# Antibody mutants against a NIL domain-containing protein

The target was a NIL domain-containing protein from Actinomycetota: MTTSQRLFVSFPEALVDRPMVYEIIKRFDVIPSIRRANVEEHSGWTILEISGEAQSIADSIAYLEELGCTVNQMEGDVLQG

The starting antibody Fv, numbered sequentially along each chain, was: VH: DVQLQESGPSLVKPSQTLSLTCSVTGDPRTVGLWSWIRKFPGNRLEYMGYVAYSGRSVYNPSLKSRISITRDTSKNQYYLDLNSVTTEDTATYYCANDPLEYWGQGTLVTVSA VL: DIVLTQSPATLSVTPGNSVSLSCRASQSVRKALHWYQQKSHESPRLLIKYADDRVSGIPSRFRGRGRGTRFRLSINSVETEDFGMYFCQQDSRRTTTFGGGTKLEIK

Here is the predicted structure of the unmutated complex.
């Protein structure tokens, strides 16, 4: 059963040049969609919508956190004006 | 370019703790996980575990009761402690990054009375 | 635990001929399967990451393929510098495992 989660991912300088999106595709068979990104010399962040099996998405999040990312789930909240 | 170098004793007595240091030089920005691997006589490789950039460690279940992998980011070093060694722990020990692209030269540790 | 079984254990080849090395996983590792070369008195050297992505600087005669449980490393026109041990490794779970290796030797 395929599902999706929207994630805010921030990463420190040590990970700026690491191809983390490529890695999670290859490791976990997920389909990420980059919604927004900001990559600076010493840090960065991205908003990813990751589709796949629920466990594969969970494994992807755990992997990113183990590398040193901070991952915050952005699902579910609808804010109206 | 990243370079890794293992250091520590080459001979350890049974029941003691094997302690090794991995020193990292060069630009570490491509290194997120810090792994230890060992190669037994007969060319068998065993992944021992890693410490993540966050400081969290994950270990091979067969070693979980005896192993500690830690790091000191201010020194660009990470450490292996393996408790209660036996002669079966005789091996060449390597440190490496993830996905195991940069390896140290390896250090042979013999466990013998 | 995911067990990686490499075959053959030893492969004798005349330089100039091509070979194919096999790695079979006990469970699917998706594409998280990597290939290493280790020559005598050297550290392992990563050749192929994620089944088929050749590392920069590795000669094009090395090619990887596969997904899931069945993987192969091909070496076209083996050169004398290619002799040594070859290992597959998976990291699709948090605990990494290695195969038992294939020794590539001169015939």

Nothing was measured in the laboratory; every structure and outcome is a computed prediction.

## The heavy-chain CDR-H1 and CDR-H2 loops

The first mutant changed heavy arginine 56 to lysine and heavy valine 58 to proline, both in CDR-H2. Arg56 had formed a salt bridge with target Glu66, which Val58 only grazed. In simulations, the mutant was predicted to bind less favorably than the starting design, which remained the running best. Neither new residue held a steady contact. Lysine's shorter reach or proline's constraint on the backbone may have been responsible.

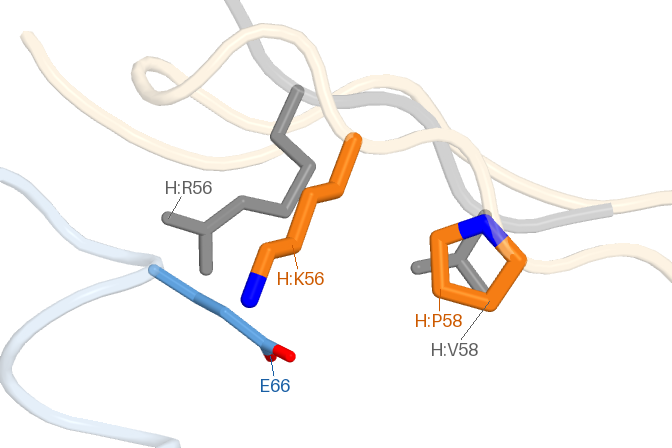
Heavy arginine 56 to lysine and valine 58 to proline near target Glu66, with old side chains gray, new ones orange and target residues blue. Dashes in these pictures mark polar contacts in a single prediction; the text follows the consensus of the predictions, so the two can differ.

Next, heavy tyrosine 53 to serine was paired with light aspartate 91 to phenylalanine. Tyr53 had rested on target Pro12, Ala14 and Gly68, and Asp91 had formed a salt bridge and backbone hydrogen bond with target Arg27. The prediction was weaker binding, and the pair was dropped. Ser53 hydrogen-bonded to the backbone of target Leu67, while Phe91 merely packed against Arg27. Losing that charge pair was a plausible cost, although heavy Asp98 now bridged to Arg27.

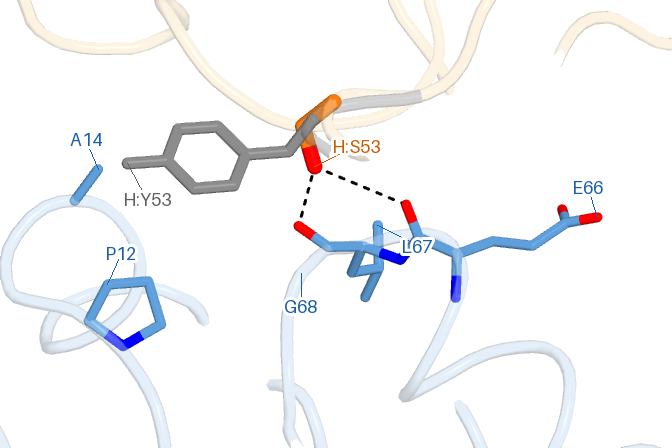
Heavy tyrosine 53 to serine beside target Pro12, Ala14 and Glu66 to Gly68.

Heavy glycine 32 to glutamate altered a CDR-H1 residue that had brushed target Arg18 and Leu67. The modelled association was strongly disfavored relative to the running best. Glu32 formed no salt bridge with Arg18, and heavy Tyr53 lost contact with target Gly68. The loop may have needed glycine's small size or flexibility.

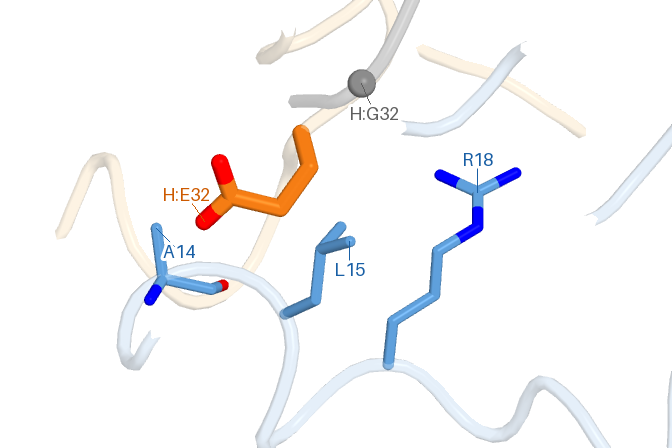
Heavy glycine 32 to glutamate beside target Ala14, Leu15 and Arg18.

Heavy arginine 29 to histidine came with light arginine 94 to isoleucine. Arg29 had lain against target Glu13, and Arg94 had skimmed target Glu66. The mutant was predicted to bind less favorably and was set aside. His29 had no stable partner and Ile94 stayed peripheral. Removing positive charges near acidic target residues may have mattered.

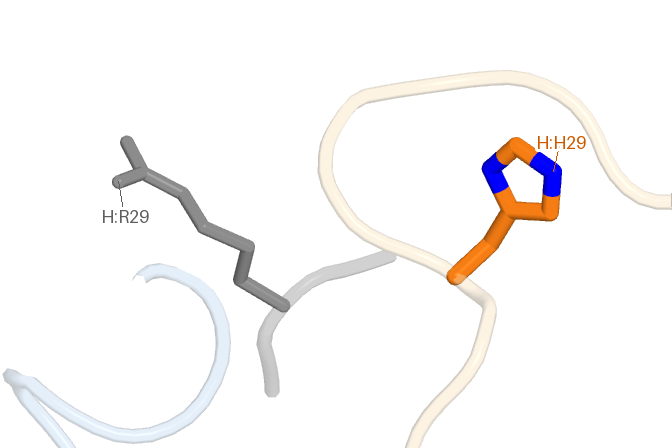
Heavy arginine 29 to histidine, with the old binder laid onto the new pose and no target residue near enough to draw.

## The light chain near target Tyr22 and Lys26

Heavy arginine 29 to threonine was combined with light aspartate 53 to glutamine. Arg29 had contacted target Glu13, and Asp53, in CDR-L2, had hydrogen-bonded to target Tyr22. Binding was expected to be much worse, and the running best stood. The mutant had no reliable predicted placement, so its contacts could not explain the loss.

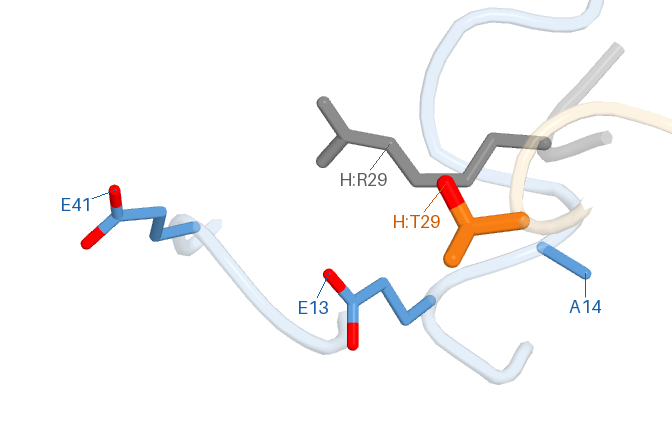
Heavy arginine 29 to threonine, laid onto the earlier pose near target Glu13, Ala14 and Glu41.

Light aspartate 53 to methionine changed that same partner of target Tyr22 on its own. The computed association was heavily disfavored, and the aspartate stayed. Met53 packed against the tyrosine without the hydrogen bond, suggesting that nonpolar contact was a poor substitute for a carboxylate accepting the tyrosine's hydroxyl hydrogen.

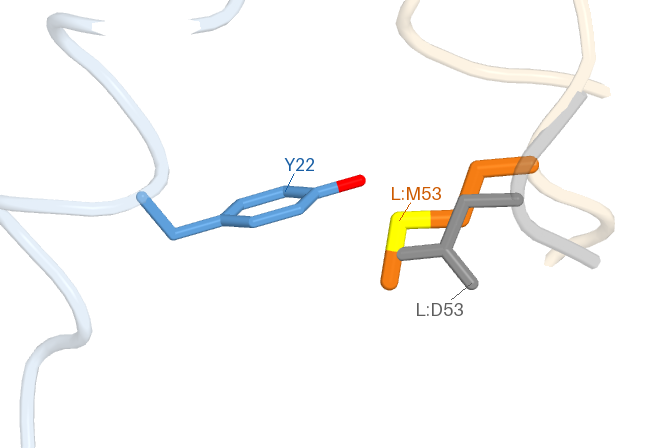
Light aspartate 53 to methionine beside target Tyr22.

Light aspartate 53 to glutamate was then joined by heavy aspartate 98 to glycine. Asp53 had bonded to target Tyr22, while Asp98, in CDR-H3, had held target Arg18 through a salt bridge and a backbone hydrogen bond. In simulations, this mutant was predicted to bind less favorably, and it was discarded. Glu53 preserved its hydrogen bond, but Gly98 scarcely reached Arg18. The lost polar contact or the longer glutamate could have accounted for the decline.

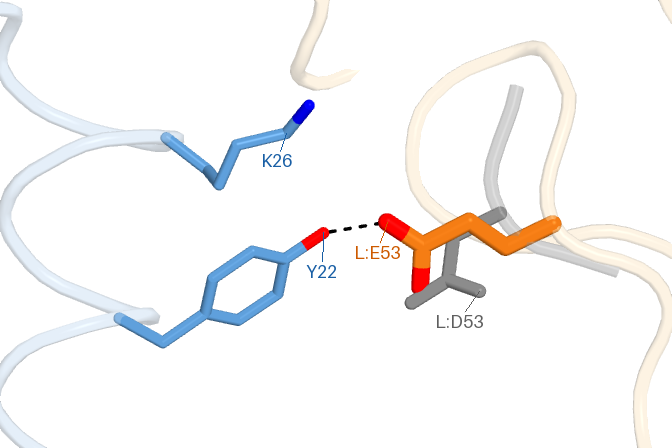
Light aspartate 53 to glutamate beside target Tyr22 and Lys26.

Light lysine 31 to tryptophan replaced a CDR-L1 residue that had packed against target Lys26 despite their like charges. The prediction was essentially no change, so the lysine remained. Trp31 lay against target Lys26 and Asp29. Relieving the repulsion apparently gained little.

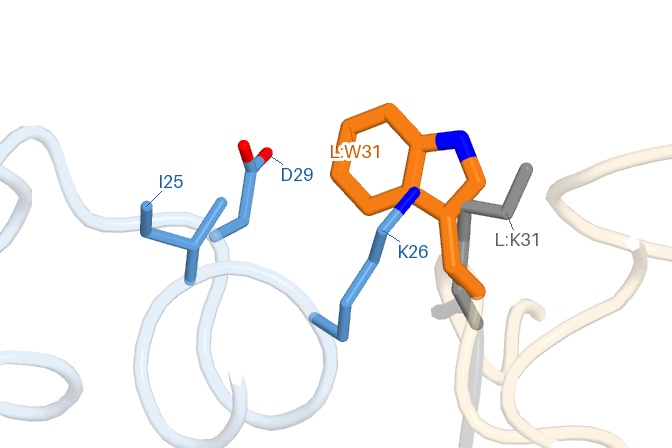
Light lysine 31 to tryptophan beside target Ile25, Lys26 and Asp29.

Heavy tyrosine 53 to arginine accompanied light aspartate 53 to isoleucine. The tyrosine had covered target Pro12, Ala14 and Gly68, and the aspartate had bonded to target Tyr22. The predicted association was strongly disfavored, and neither mutation was kept. No dependable pose emerged, although isoleucine, like methionine, could not have supplied the aspartate's hydrogen bond.

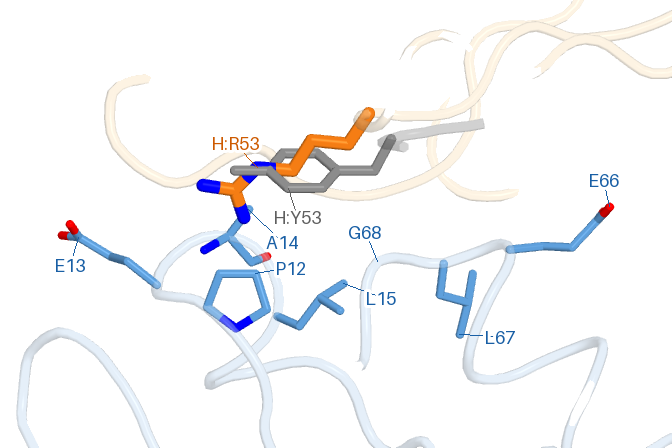
Heavy tyrosine 53 to arginine, laid onto the earlier pose near target Pro12 to Leu15 and Glu66 to Gly68.

## The region around target Arg18 and Arg27

Heavy aspartate 98 to asparagine was paired with light serine 92 to tyrosine. Asp98 had formed its salt bridge with target Arg18, while Ser92, in CDR-L3, had hardly met target Phe28. In simulations, this mutant was predicted to bind more favorably, and it became the running best. Asn98 hydrogen-bonded to Arg18, Tyr92 packed against target Arg27 and Phe28, and light Lys31 gained a backbone hydrogen bond with target Lys26. The aromatic ring plausibly filled an underused patch, but neither mutation was tested alone.

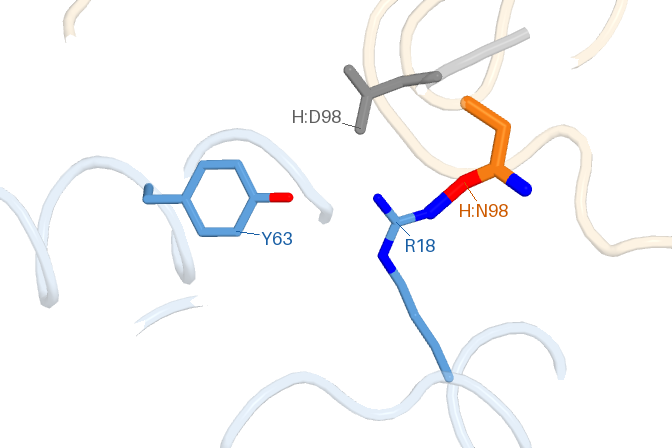
Heavy aspartate 98 to asparagine beside target Arg18 and Tyr63.

Heavy leucine 33 to arginine altered a CDR-H1 residue that by then rested against target Glu66. Binding was expected to be better, and the mutation was carried forward. Arg33 formed a salt bridge with Glu66, which presumably outweighed its closeness to the positively charged target Arg27.

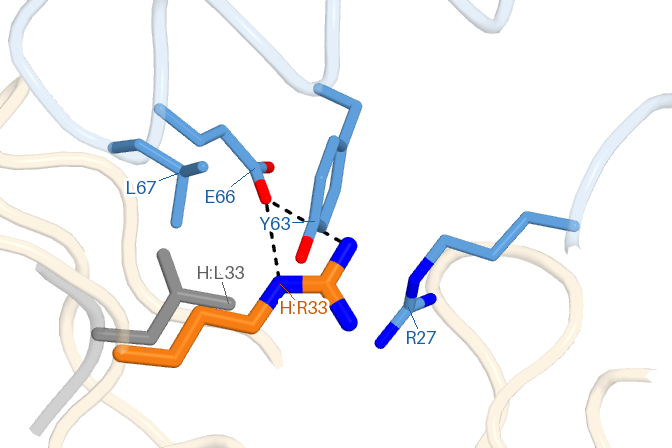
Heavy leucine 33 to arginine among target Arg27, Tyr63, Glu66 and Leu67.

Heavy arginine 33 to glycine, with light aspartate 53 to asparagine, changed the partners of target Glu66 and Tyr22, respectively. The modelled association was greatly disfavored, and the running best was retained. Asn53 still bonded to Tyr22, but Gly33 had no steady contact, the pose shifted, and heavy Val31 left target Ala14 and Leu15. The missing salt bridge was a likely contributor, though the loss of the light-chain charge may also have counted.

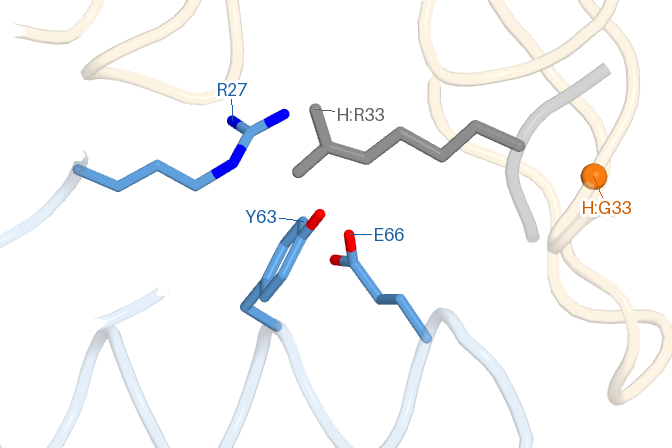
Heavy arginine 33 to glycine near target Arg27, Tyr63 and Glu66.

Light lysine 31 to arginine replaced a residue that had packed against target Lys26 and bonded to it backbone to backbone. The mutant was predicted to bind about as favorably as the running best and was not adopted. Arg31 reproduced both contacts and the like-charge pairing. As with tryptophan, side-chain identity seemed to matter little here.

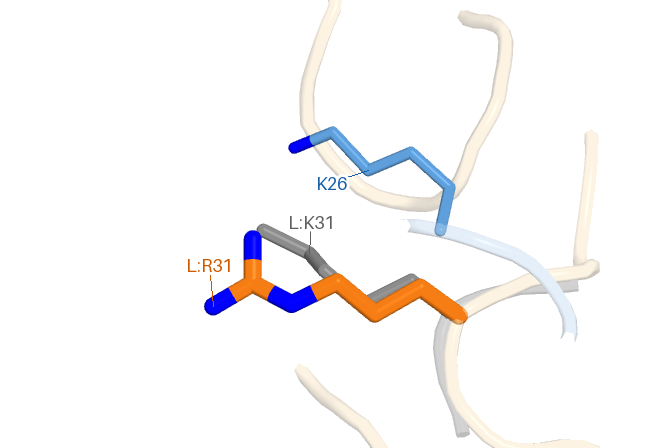
Light lysine 31 to arginine beside target Lys26.

Heavy arginine 29 to valine changed a residue that at this stage only grazed target Ala14. The prediction was no appreciable change, and the arginine stayed. Val29 made no lasting contact, while light Asp52 gained a salt bridge with target Lys26. Arg29 apparently contributed little in this pose.

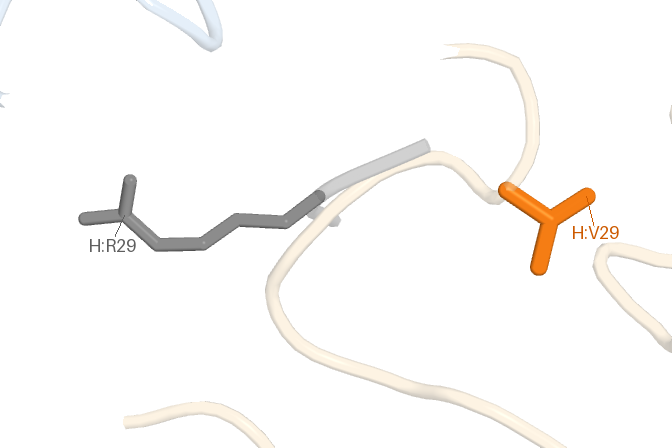
Heavy arginine 29 to valine, with the old binder laid onto the new pose and no target residue within drawing range.

## The target helices at Glu66 and Arg27

Heavy tyrosine 53 to glycine removed a ring that had packed against target Leu67 and Gly68, from a residue whose backbone bonded to that of target Glu66. The computed association was favored, making this the running best. Gly53 kept the backbone bond. Heavy Val31 gave up its packing on target Ala14 and Leu15, while heavy Arg29 settled against target Val16 and Asp17 and bonded to the latter's backbone. Removing the ring may have let CDR-H1 seat differently. The earlier serine, tested alongside another mutation, left open whether any small residue would serve.

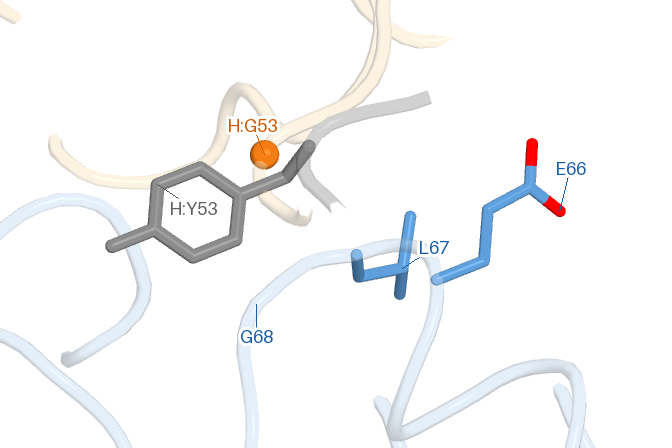
Heavy tyrosine 53 to glycine beside target Glu66, Leu67 and Gly68.

Heavy arginine 33 to valine was combined with light alanine 32 to leucine. Arg33 had bridged to target Glu66, and Ala32 had lightly touched target Lys26 and Arg27. In simulations, the mutant was predicted to bind far less favorably, and it was dropped. Val33 packed against target Leu67 and Leu32 against Arg27, but heavy Arg29 and Thr30 lost backbone hydrogen bonds with target Arg18. Nonpolar packing probably failed to replace the salt bridge, although the bulkier leucine could have shared the blame.

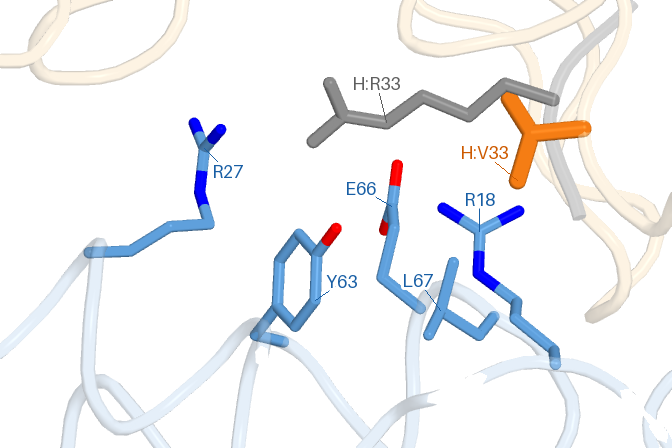
Heavy arginine 33 to valine among target Arg18, Arg27, Tyr63, Glu66 and Leu67.

Heavy alanine 52 to arginine replaced a small CDR-H2 side chain that had sat against target Glu66. Binding was expected to be much worse, so the alanine remained. Arg52 made a salt bridge with Glu66 and a hydrogen bond to its backbone, yet heavy Arg29 lost its hold on target Val16 and Asp17. The added bulk appeared to disturb the neighboring loop's fit.

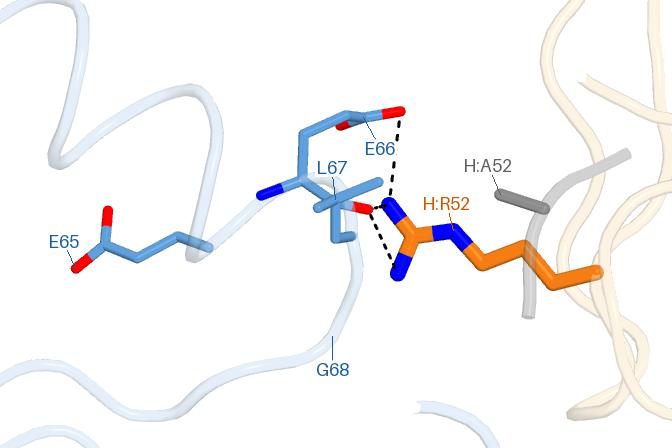
Heavy alanine 52 to arginine, with the old binder laid onto the new pose beside target Glu65 to Gly68.

Light tyrosine 50 to asparagine changed a CDR-L2 residue that had packed against target Tyr22, Glu23, Lys26 and Arg27 and hydrogen-bonded to Glu23 and Arg27. The predicted association was strongly disfavored, and the tyrosine was kept. Asn50 reached only Lys26, and heavy Arg29 again left target Val16 and Asp17. Asparagine was probably too small to span this helix face.

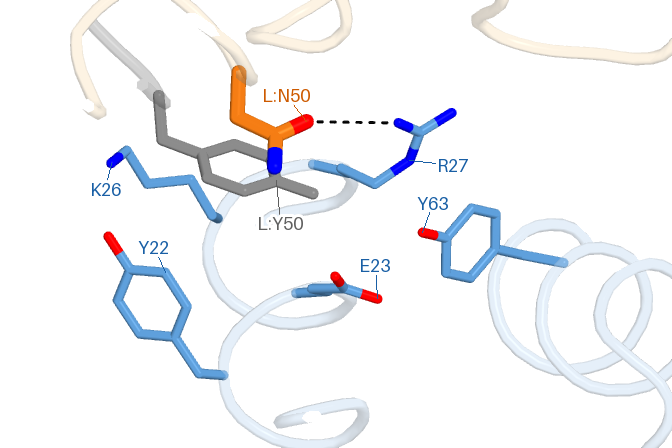
Light tyrosine 50 to asparagine beside target Tyr22, Glu23, Lys26, Arg27 and Tyr63.

## The resulting interface

The best design overall carried heavy leucine 33 to arginine, heavy tyrosine 53 to glycine, heavy aspartate 98 to asparagine and light serine 92 to tyrosine. It was predicted to bind far more favorably than the starting design, with a confidently modelled interface.

Its sequence was: VH: DVQLQESGPSLVKPSQTLSLTCSVTGDPRTVGRWSWIRKFPGNRLEYMGYVAGSGRSVYNPSLKSRISITRDTSKNQYYLDLNSVTTEDTATYYCANNPLEYWGQGTLVTVSA VL: DIVLTQSPATLSVTPGNSVSLSCRASQSVRKALHWYQQKSHESPRLLIKYADDRVSGIPSRFRGRGRGTRFRLSINSVETEDFGMYFCQQDYRRTTTFGGGTKLEIK

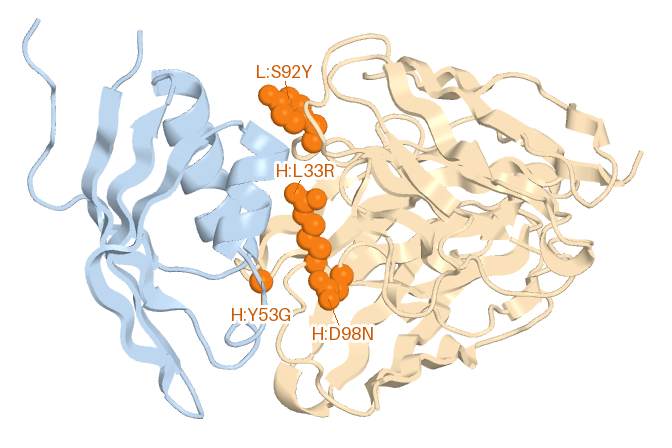
The final complex, with the target pale blue, the binder pale orange and the side chains that differ from the start as orange spheres.

Around target Glu66, the predictions favored an arginine at heavy position 33, supported by a hydrogen bond from heavy Tyr50. They also favored small residues at heavy positions 52 and 53, which seemed to let heavy residues 29 to 31 form backbone bonds with target Ala14, Asp17 and Arg18.

Along the target helix from Tyr22 to Phe28, they favored tyrosine at light position 50 and aspartate at light position 53. Light Asp91 and Tyr92 against target Arg27, and a polar residue at heavy position 98, were also preferred, though only on evidence from paired mutations. Salt bridges from light Arg30 and Arg67 to target Asp29, light Asp52 to target Lys26 and light Arg93 to target Asp59 were present but untested. Light position 31 tolerated substitution.

The predictions argued against glutamate at heavy position 32, a nonpolar residue at light position 53, a smaller side chain at light position 50, and bulk at heavy position 52, even when it added a salt bridge.